The starting design was an antibody Fv set against an acyl carrier protein from Actinomycetes. The structures and binding effects described here all came from computation, not measurement.

Target sequence: MTTDPVTTTPRTPRLTPEQVLDIVGAELRAELRLEEHALTAGDHLDLLPGADSVRLMRVIAALERRYDIEFDDEEIRTAETVGDLGTLLIAGLGEAGSGR

Starting design: VH: EVQLQESGPSLVKPSQTLSLTCSVTGDSVSRDNWSWIRKFPGNKLEYMGYIRSNGNTRYHPSLKSRISITRDTSKNQYYLQLNSVTTEDTATYYCARGSSRYWGQGTSVTVSS VL: DIVLTQSPATLSVTPGDSVSLSCRASQSLRAFLHWYQQKSHESPRLLIKYVMIQESGIPSRFSGSGSGTDFTLSINSVETEDFGMYFCQQSASSPVTFGGGTKLEIK

In silico complex, binder last:
Amino acid sequence: MTTDPVTTTPRTPRLTPEQVLDIVGAELRAELRLEEHALTAGDHLDLLPGADSVRLMRVIAALERRYDIEFDDEEIRTAETVGDLGTLLIAGLGEAGSGR
Amino acid sequence: EVQLQESGPSLVKPSQTLSLTCSVTGDSVSRDNWSWIRKFPGNKLEYMGYIRSNGNTRYHPSLKSRISITRDTSKNQYYLQLNSVTTEDTATYYCARGSSRYWGQGTSVTVSS
Amino acid sequence: DIVLTQSPATLSVTPGDSVSLSCRASQSLRAFLHWYQQKSHESPRLLIKYVMIQESGIPSRFSGSGSGTDFTLSINSVETEDFGMYFCQQSASSPVTFGGGTKLEIK
């Protein structure tokens, strides 16, 4: 009996950049208690109301759990904007279409 | 469920190259980061380096001149090559996904003449 | 390199005791500090990521706290299955480094 070397289901359906920004924004609003705050890709994470390093890491960890991915810590450390978190999520999820 | 298994020699002579294989099931080595970590006698752990989803590598600076981490996506494996070993490279070697969530069982390697 | 100093080196306790394990860093880690358990003849297991976030399946008696350079792993009411080695690890600066470990053993 042999097992297929890659037997995992896709972690998520492929998402558009707009959908990714919506997902990241929703997580940020929930964690930072910004329920009615408009977020844009250019918004700096450390300047968001209620932001601190612990709360921002909770957002990261929540995304990692939801999608069963582990972001590269180097890329987490260099992320500065809401858009950068979106890019991080796209990169973590985009492997389903790569094949390499 | 992600599983990792190390394989390779348990004994290597000084100045030779240590080559280890990590076989992965339940995930693709083309996703996430895949790392090598070793535990020396005396319970000291060292993060040796990793290969990223895009194929780029990151290595511990002290090992950079003699380490290579590569992968073969068709076999769903990734590899450690450590050149010019000395007795100070004697350790248990682990492969792991990402920083730490899934680890192999570890393989003991002794460098001795 | 960031040096992580764990104390005590060995902690002898009776099941039911509550304990705290210390990890001190040579420079600020922000939130990039993680805790691992390694039992005899097992691979390390991630307990806590990013200072205080429990991994799935980790008992609630494990918790993490701290900031800057001082971090603590707390075990509320130690169980017999908890004995083994505990390591902290930082990913705040390259290279990634581990602490020297704390051995939790039965008294």

Numbering is sequential along each chain rather than by an antibody scheme. Binder residues are marked heavy or light, and all others belong to the target.

The heavy chain faced an acidic stretch, where heavy Arg97, Arg52 and Arg58 formed salt bridges with Asp68, Glu70, Asp72, Glu74 and Glu75. The light chain lay across the neighbouring helices, with light Tyr50 against Met57, Ile60 and Ala61, and light Phe32 against Ile76 and Arg77.

## Design 1: CDR-H1 and CDR-L3

Introduced into the starting design, heavy Asp32His with light Ser91Val/Ser93Ala produced a predicted gain in binding. Heavy position 32 traded its Arg11 salt bridge and Glu70 backbone hydrogen bond for packing on Ile69. Light Val91 still rested against Asp73, though without serine's hydrogen bond, while light Ala93 only grazed Arg77. Removing a negative charge near an acidic surface may have helped. All three mutations were carried forward.

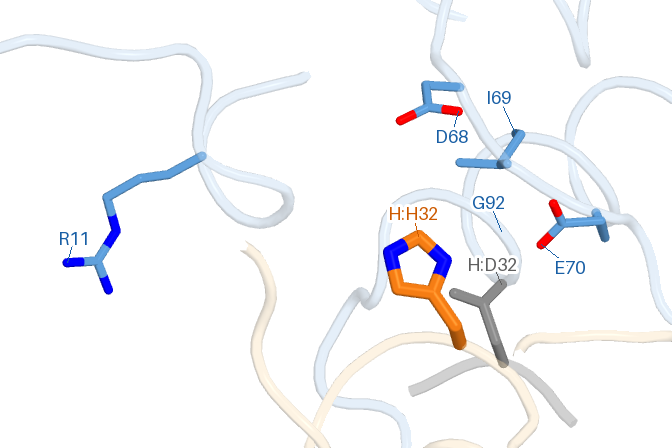
Heavy Asp32His near Arg11, Ile69 and Glu70, with the old side chain gray, the new one orange and target residues blue. These views use one predicted model apiece and draw its polar contacts as dashes; the text counts only contacts that most of the models share.

## Design 2: CDR-H2 and CDR-L3

The heavy Ser53Lys and light Val96Ile variant was predicted to bind less tightly than the running best. The lysine reached the backbone of Ala91, but heavy His32 left Ile69 and heavy Arg97 lost Asp68, perhaps a poor exchange. Light position 96 made no lasting contact either way.

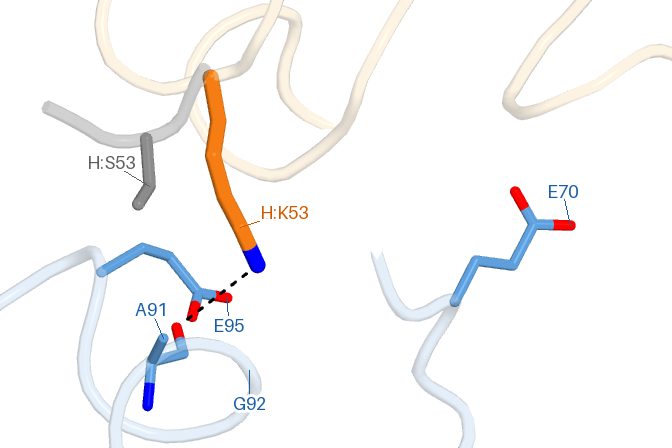
Heavy Ser53Lys near Ala91, Gly92 and Glu95.

## Design 3: CDR-H2 and two light loops

With heavy Ser53Lys and light Met52Glu/Ser94Asp in place, the binder was expected to hold the target more loosely. Light Glu52 paired with Arg58 and light Asp94 with Arg77, though the aspartate also sat near the like-charged Glu74. The pose shifted, and the Ile69 and Asp68 contacts vanished again, casting suspicion on the lysine shared with design 2.

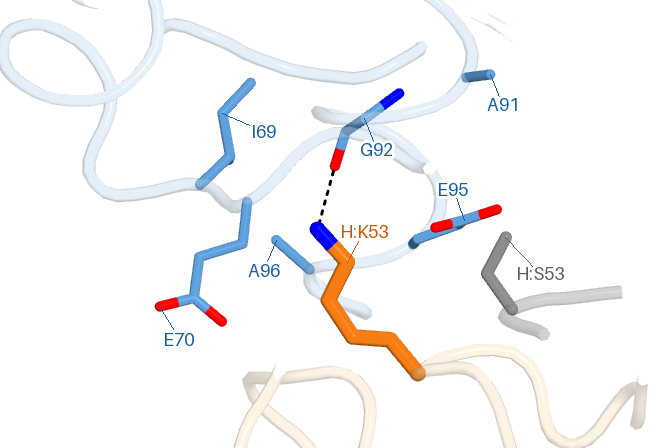
Heavy Ser53Lys near Ala91, Gly92, Glu95 and Ala96.

## Design 4: CDR-L2 and CDR-L3

I'd call light Met52Glu/Glu55Met/Ser94Asp a predicted winner. Light Glu52 kept methionine's packing on Val54 and added a salt bridge to Arg58, suiting a spot that is both greasy and basic. Light Asp94 merely brushed Arg77, and light Met55 made no steady contact. The reversal from design 3 could reflect the absent lysine, the new methionine or both. This became the running best.

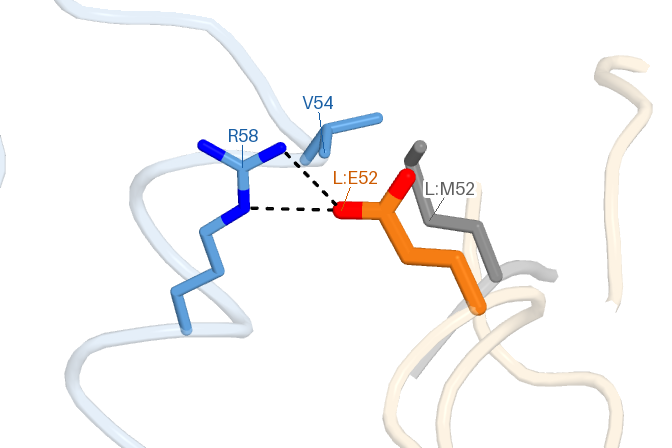
Light Met52Glu beside Val54 and Arg58.

## Design 5: Light-chain aromatics

Introduced into the running best, light Phe32Leu/Tyr50Leu produced a computed gain in binding. Light Leu32 kept Ile76 and Arg77 but let go of Met57. Light Leu50 kept Met57, giving up Ile60 and a hydrogen bond to Glu64. The pose shifted, bringing heavy His32 and the backbone of heavy Asn33 into hydrogen bonds with Asp72. Smaller side chains may have let the whole Fv settle better. Both leucines were carried forward.

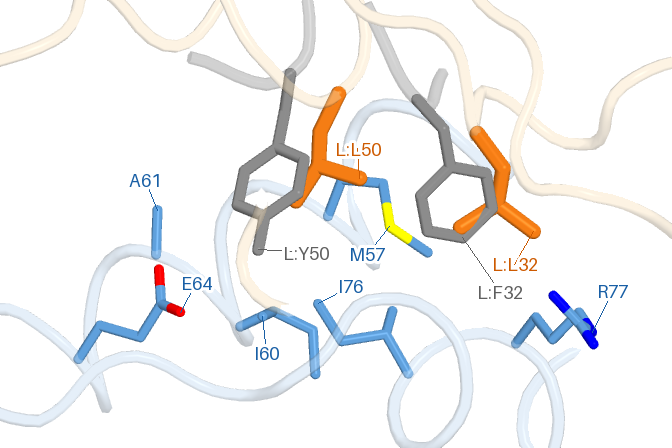
Light Phe32Leu/Tyr50Leu among Met57, Ile60, Glu64, Ile76 and Arg77.

## Design 6: CDR-H1, CDR-H3 and CDR-L3

The variant with heavy Arg31His/Gly98Ser and light Val91Tyr bound less tightly than the running best in the model. Heavy His31 lost arginine's hydrogen bond to the Glu95 backbone, while heavy Ser98 preserved glycine's backbone bond to Asp73. Light Tyr91 stayed against Asp73 but lost the backbone bond to Arg77, possibly because its ring needed more room.

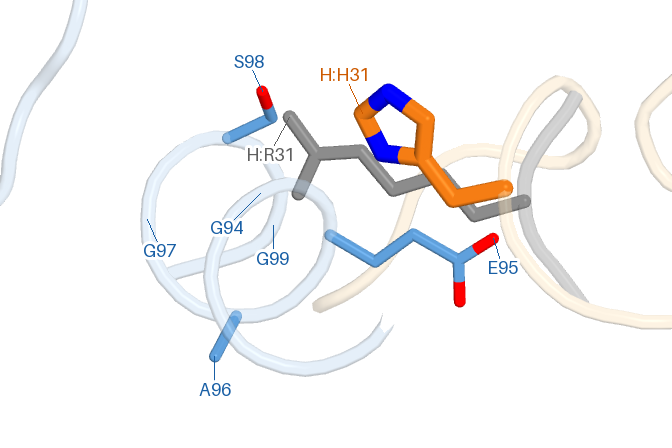
Heavy Arg31His near Glu95 and Ser98.

## Design 7: CDR-H3 and CDR-L1

Once heavy Ser100Leu/Arg101Tyr and light His34Asn were introduced, predicted binding was far looser. Heavy Ser100 and light His34 had both hydrogen-bonded to Asp73, and heavy Arg101 had paired with Glu70. Their replacements kept none of these bonds, probably leaving the two carboxylates short of partners.

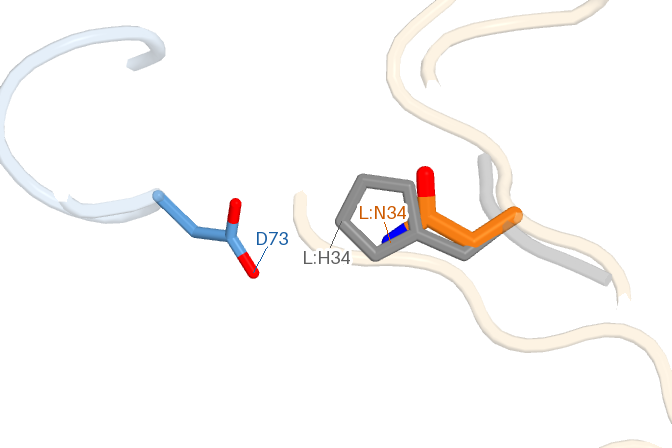
Light His34Asn beside Asp73.

## Design 8: CDR-H3 and the light framework

I'd call heavy Gly98Lys/Tyr102Asn with light Lys49Asn a loser by a wide predicted margin. Heavy Lys98 replaced the backbone bond to Asp73 with a salt bridge. However, heavy Asn102 lost tyrosine's hold on Glu70, light Asn49 lost the Glu64 salt bridge, and heavy His32 and Asn33 lost bonds to Asp72. The new charge pairing apparently could not compensate.

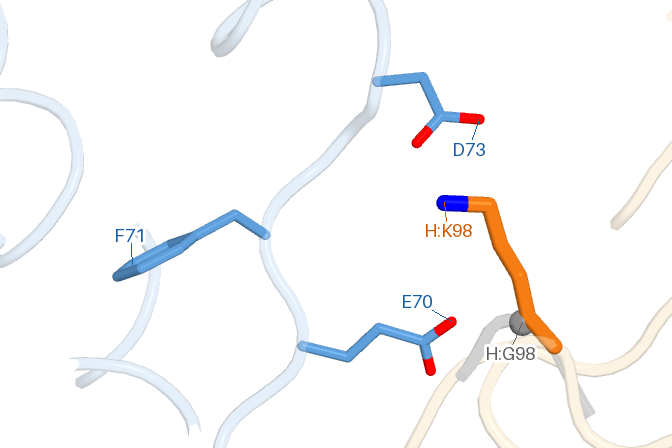
Heavy Gly98Lys near Glu70, Phe71 and Asp73, with the old binder laid onto the new pose.

## Design 9: CDR-L1 and CDR-L2

Introduced into the running best, light Ala31Val/Glu52Asn/Ile53Phe produced a large predicted loss in binding. The original residues had covered Ser53, Val54, Arg58 and Ala61. The variant could not be placed reliably, so its contacts are unknown. Extra bulk and the loss of the charge facing Arg58 are plausible causes.

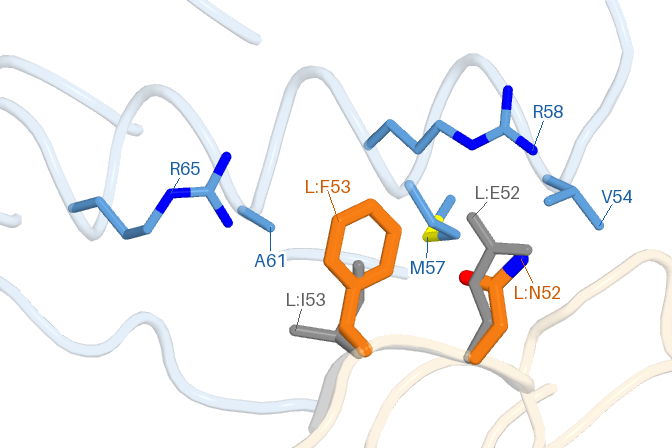
Light Glu52Asn/Ile53Phe near Val54, Arg58 and Ala61, with the variant laid onto the earlier design's pose.

## Design 10: CDR-H2, CDR-H3 and CDR-L1

The heavy Tyr50Arg/Ser100Lys and light Ala31His variant was computed to bind less tightly than the running best. Heavy Arg50 paired with Glu74, heavy Lys100 paired with Asp73, and light His31 added a hydrogen bond to Ser53. Yet the tyrosine's contacts with Glu74 and Arg77 went, as did heavy His32's grip on Asp72. Fit may have mattered more than added charge.

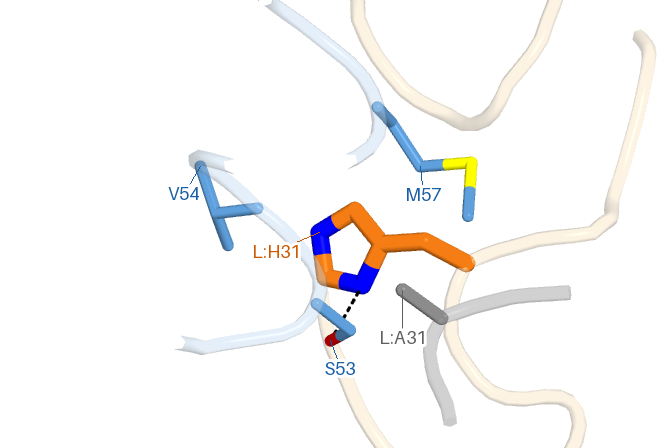
Light Ala31His beside Ser53, Val54 and Met57.

## Design 11: CDR-H2 and CDR-H3

With heavy Tyr50Gln/Gly98His in place, the modelled binding was looser. Heavy Gln50 kept neither Glu74 nor Arg77. Heavy His98 hydrogen-bonded to Asp73, but glycine's backbone-to-backbone bond disappeared, along with heavy His32's contacts with Asp72. This suggested little spare room at heavy position 98.

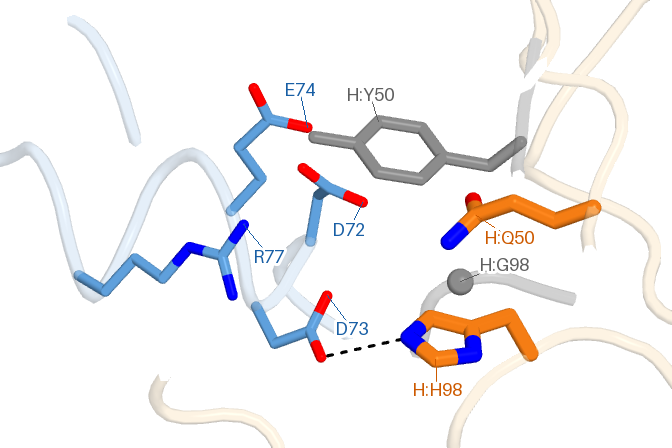
Heavy Tyr50Gln/Gly98His near Asp72, Asp73, Glu74 and Arg77.

## Design 12: CDR-H2 and CDR-L3

I'd call heavy Arg52Lys with light Ala93Thr neutral for predicted binding. The lysine preserved the Glu74 salt bridge, and the threonine, like alanine, hardly met Arg77. Either positive side chain seemed to serve. The running best stayed unchanged.

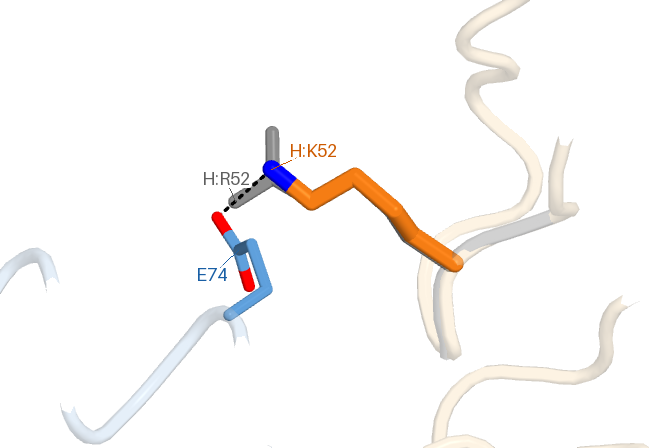
Heavy Arg52Lys beside Glu74.

## Design 13: Within CDR-H3

Introduced into the running best, heavy Gly98Tyr/Ser99Pro produced a computed loss in binding. Both new residues leaned on Asp73, but the backbone hydrogen bonds to Asp72 and Asp73 were gone. Proline has no backbone NH to donate, and tyrosine may have crowded the loop.

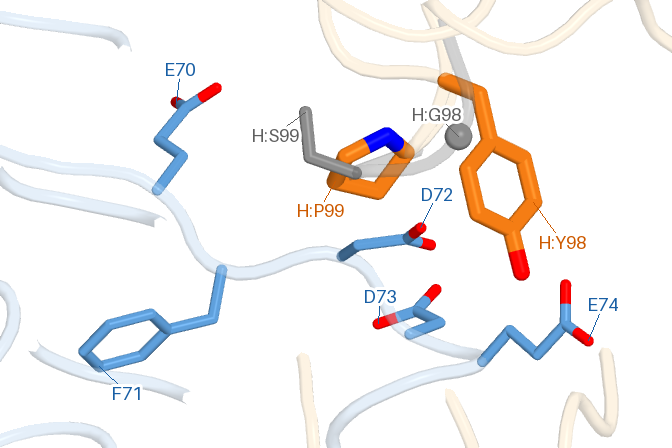
Heavy Gly98Tyr/Ser99Pro along the stretch from Glu70 to Glu74.

## Design 14: CDR-H2 and CDR-L2

The heavy Arg52Asn and light Ile53Tyr variant was predicted to bind less tightly than the running best. Unlike lysine, the neutral asparagine could not form the Glu74 salt bridge. Light Tyr53 kept Ala61 but lost Arg58, and light Glu52 slipped off Val54. As in design 9, a ring may have fitted poorly here.

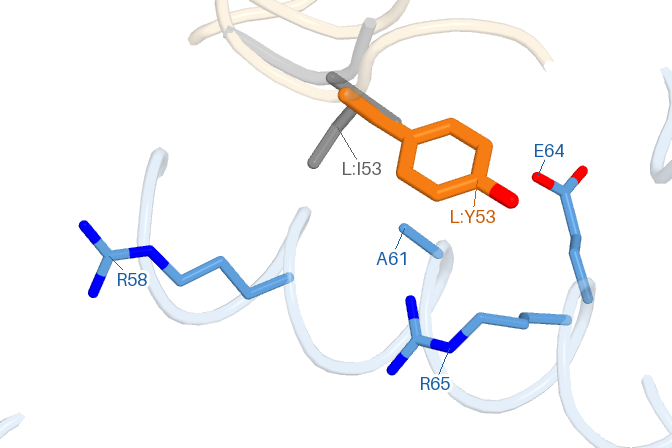
Light Ile53Tyr near Arg58, Ala61, Glu64 and Arg65.

## Design 15: CDR-H1 and CDR-H2

With heavy Arg31Lys/Tyr50Phe in place, the binder was expected to bind about as before. Heavy Lys31 let go of Glu95. Heavy Phe50 lost the hydrogen bond to Arg77 but still packed on Glu74, hinting that the ring mattered more than the hydroxyl. New salt bridges from heavy Arg52 to Glu75 and heavy Arg58 to Glu74 may have offset the losses. Neither mutation was kept.

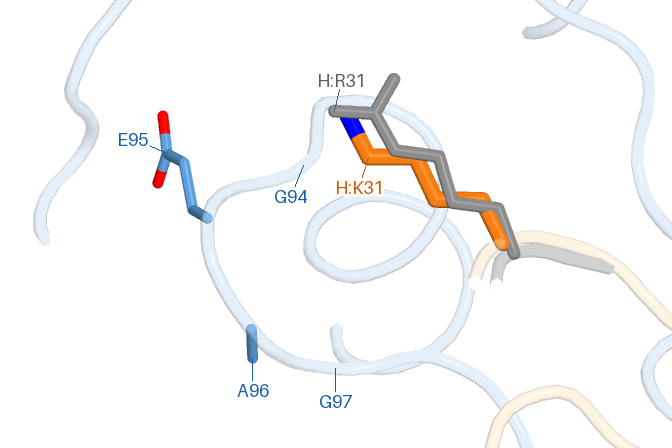
Heavy Arg31Lys near Glu95 and Ala96.

## What the target wants

The overall best was design 5, predicted to bind far better than the start. It carried heavy Asp32His and light Phe32Leu/Tyr50Leu/Met52Glu/Glu55Met/Ser91Val/Ser93Ala/Ser94Asp.

Final design: VH: EVQLQESGPSLVKPSQTLSLTCSVTGDSVSRHNWSWIRKFPGNKLEYMGYIRSNGNTRYHPSLKSRISITRDTSKNQYYLQLNSVTTEDTATYYCARGSSRYWGQGTSVTVSS VL: DIVLTQSPATLSVTPGDSVSLSCRASQSLRALLHWYQQKSHESPRLLIKLVEIQMSGIPSRFSGSGSGTDFTLSINSVETEDFGMYFCQQVAADPVTFGGGTKLEIK

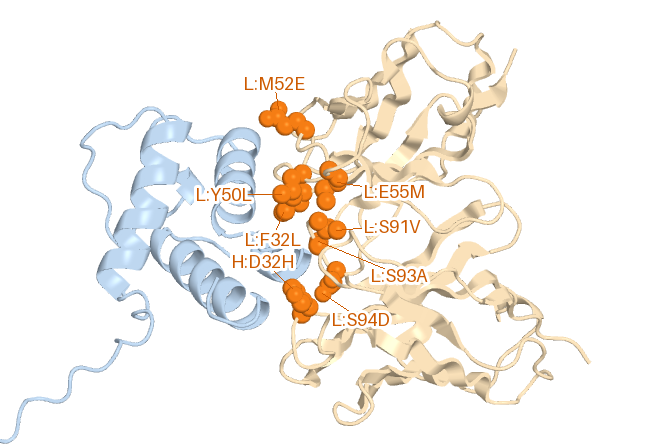
The final complex, with the target pale blue, the binder pale orange and side chains that differ from the start as orange spheres.

Mutations always came in groups, so single-position preferences remain inferences. At the acidic stretch from Glu70 to Glu74, the predictions favored well-placed hydrogen-bond donors and positive charges. Heavy Arg97, Arg101 and Tyr102 met Glu70, while heavy His32, Asn33 and Ser99 held Asp72. Heavy Gly98, heavy Ser100 and light His34 served Asp73. Glu74 suited an aromatic ring at heavy 50 and arginine or lysine at heavy 52.

Along the helices, the predictions favored modest aliphatic side chains at light 31, 32, 50, 53 and 91. These were flanked by charge pairs: light Lys49 with Glu64, light Glu52 with Arg58, and light Asp94 with Arg77.

They disfavored designs that enlarged heavy Gly98, put lysine at heavy 53, placed rings at light 53 or 91, or stripped Glu70 and Asp73 of their partners. Extra salt bridges did not rescue designs that disturbed the close hydrogen bonding around Asp72.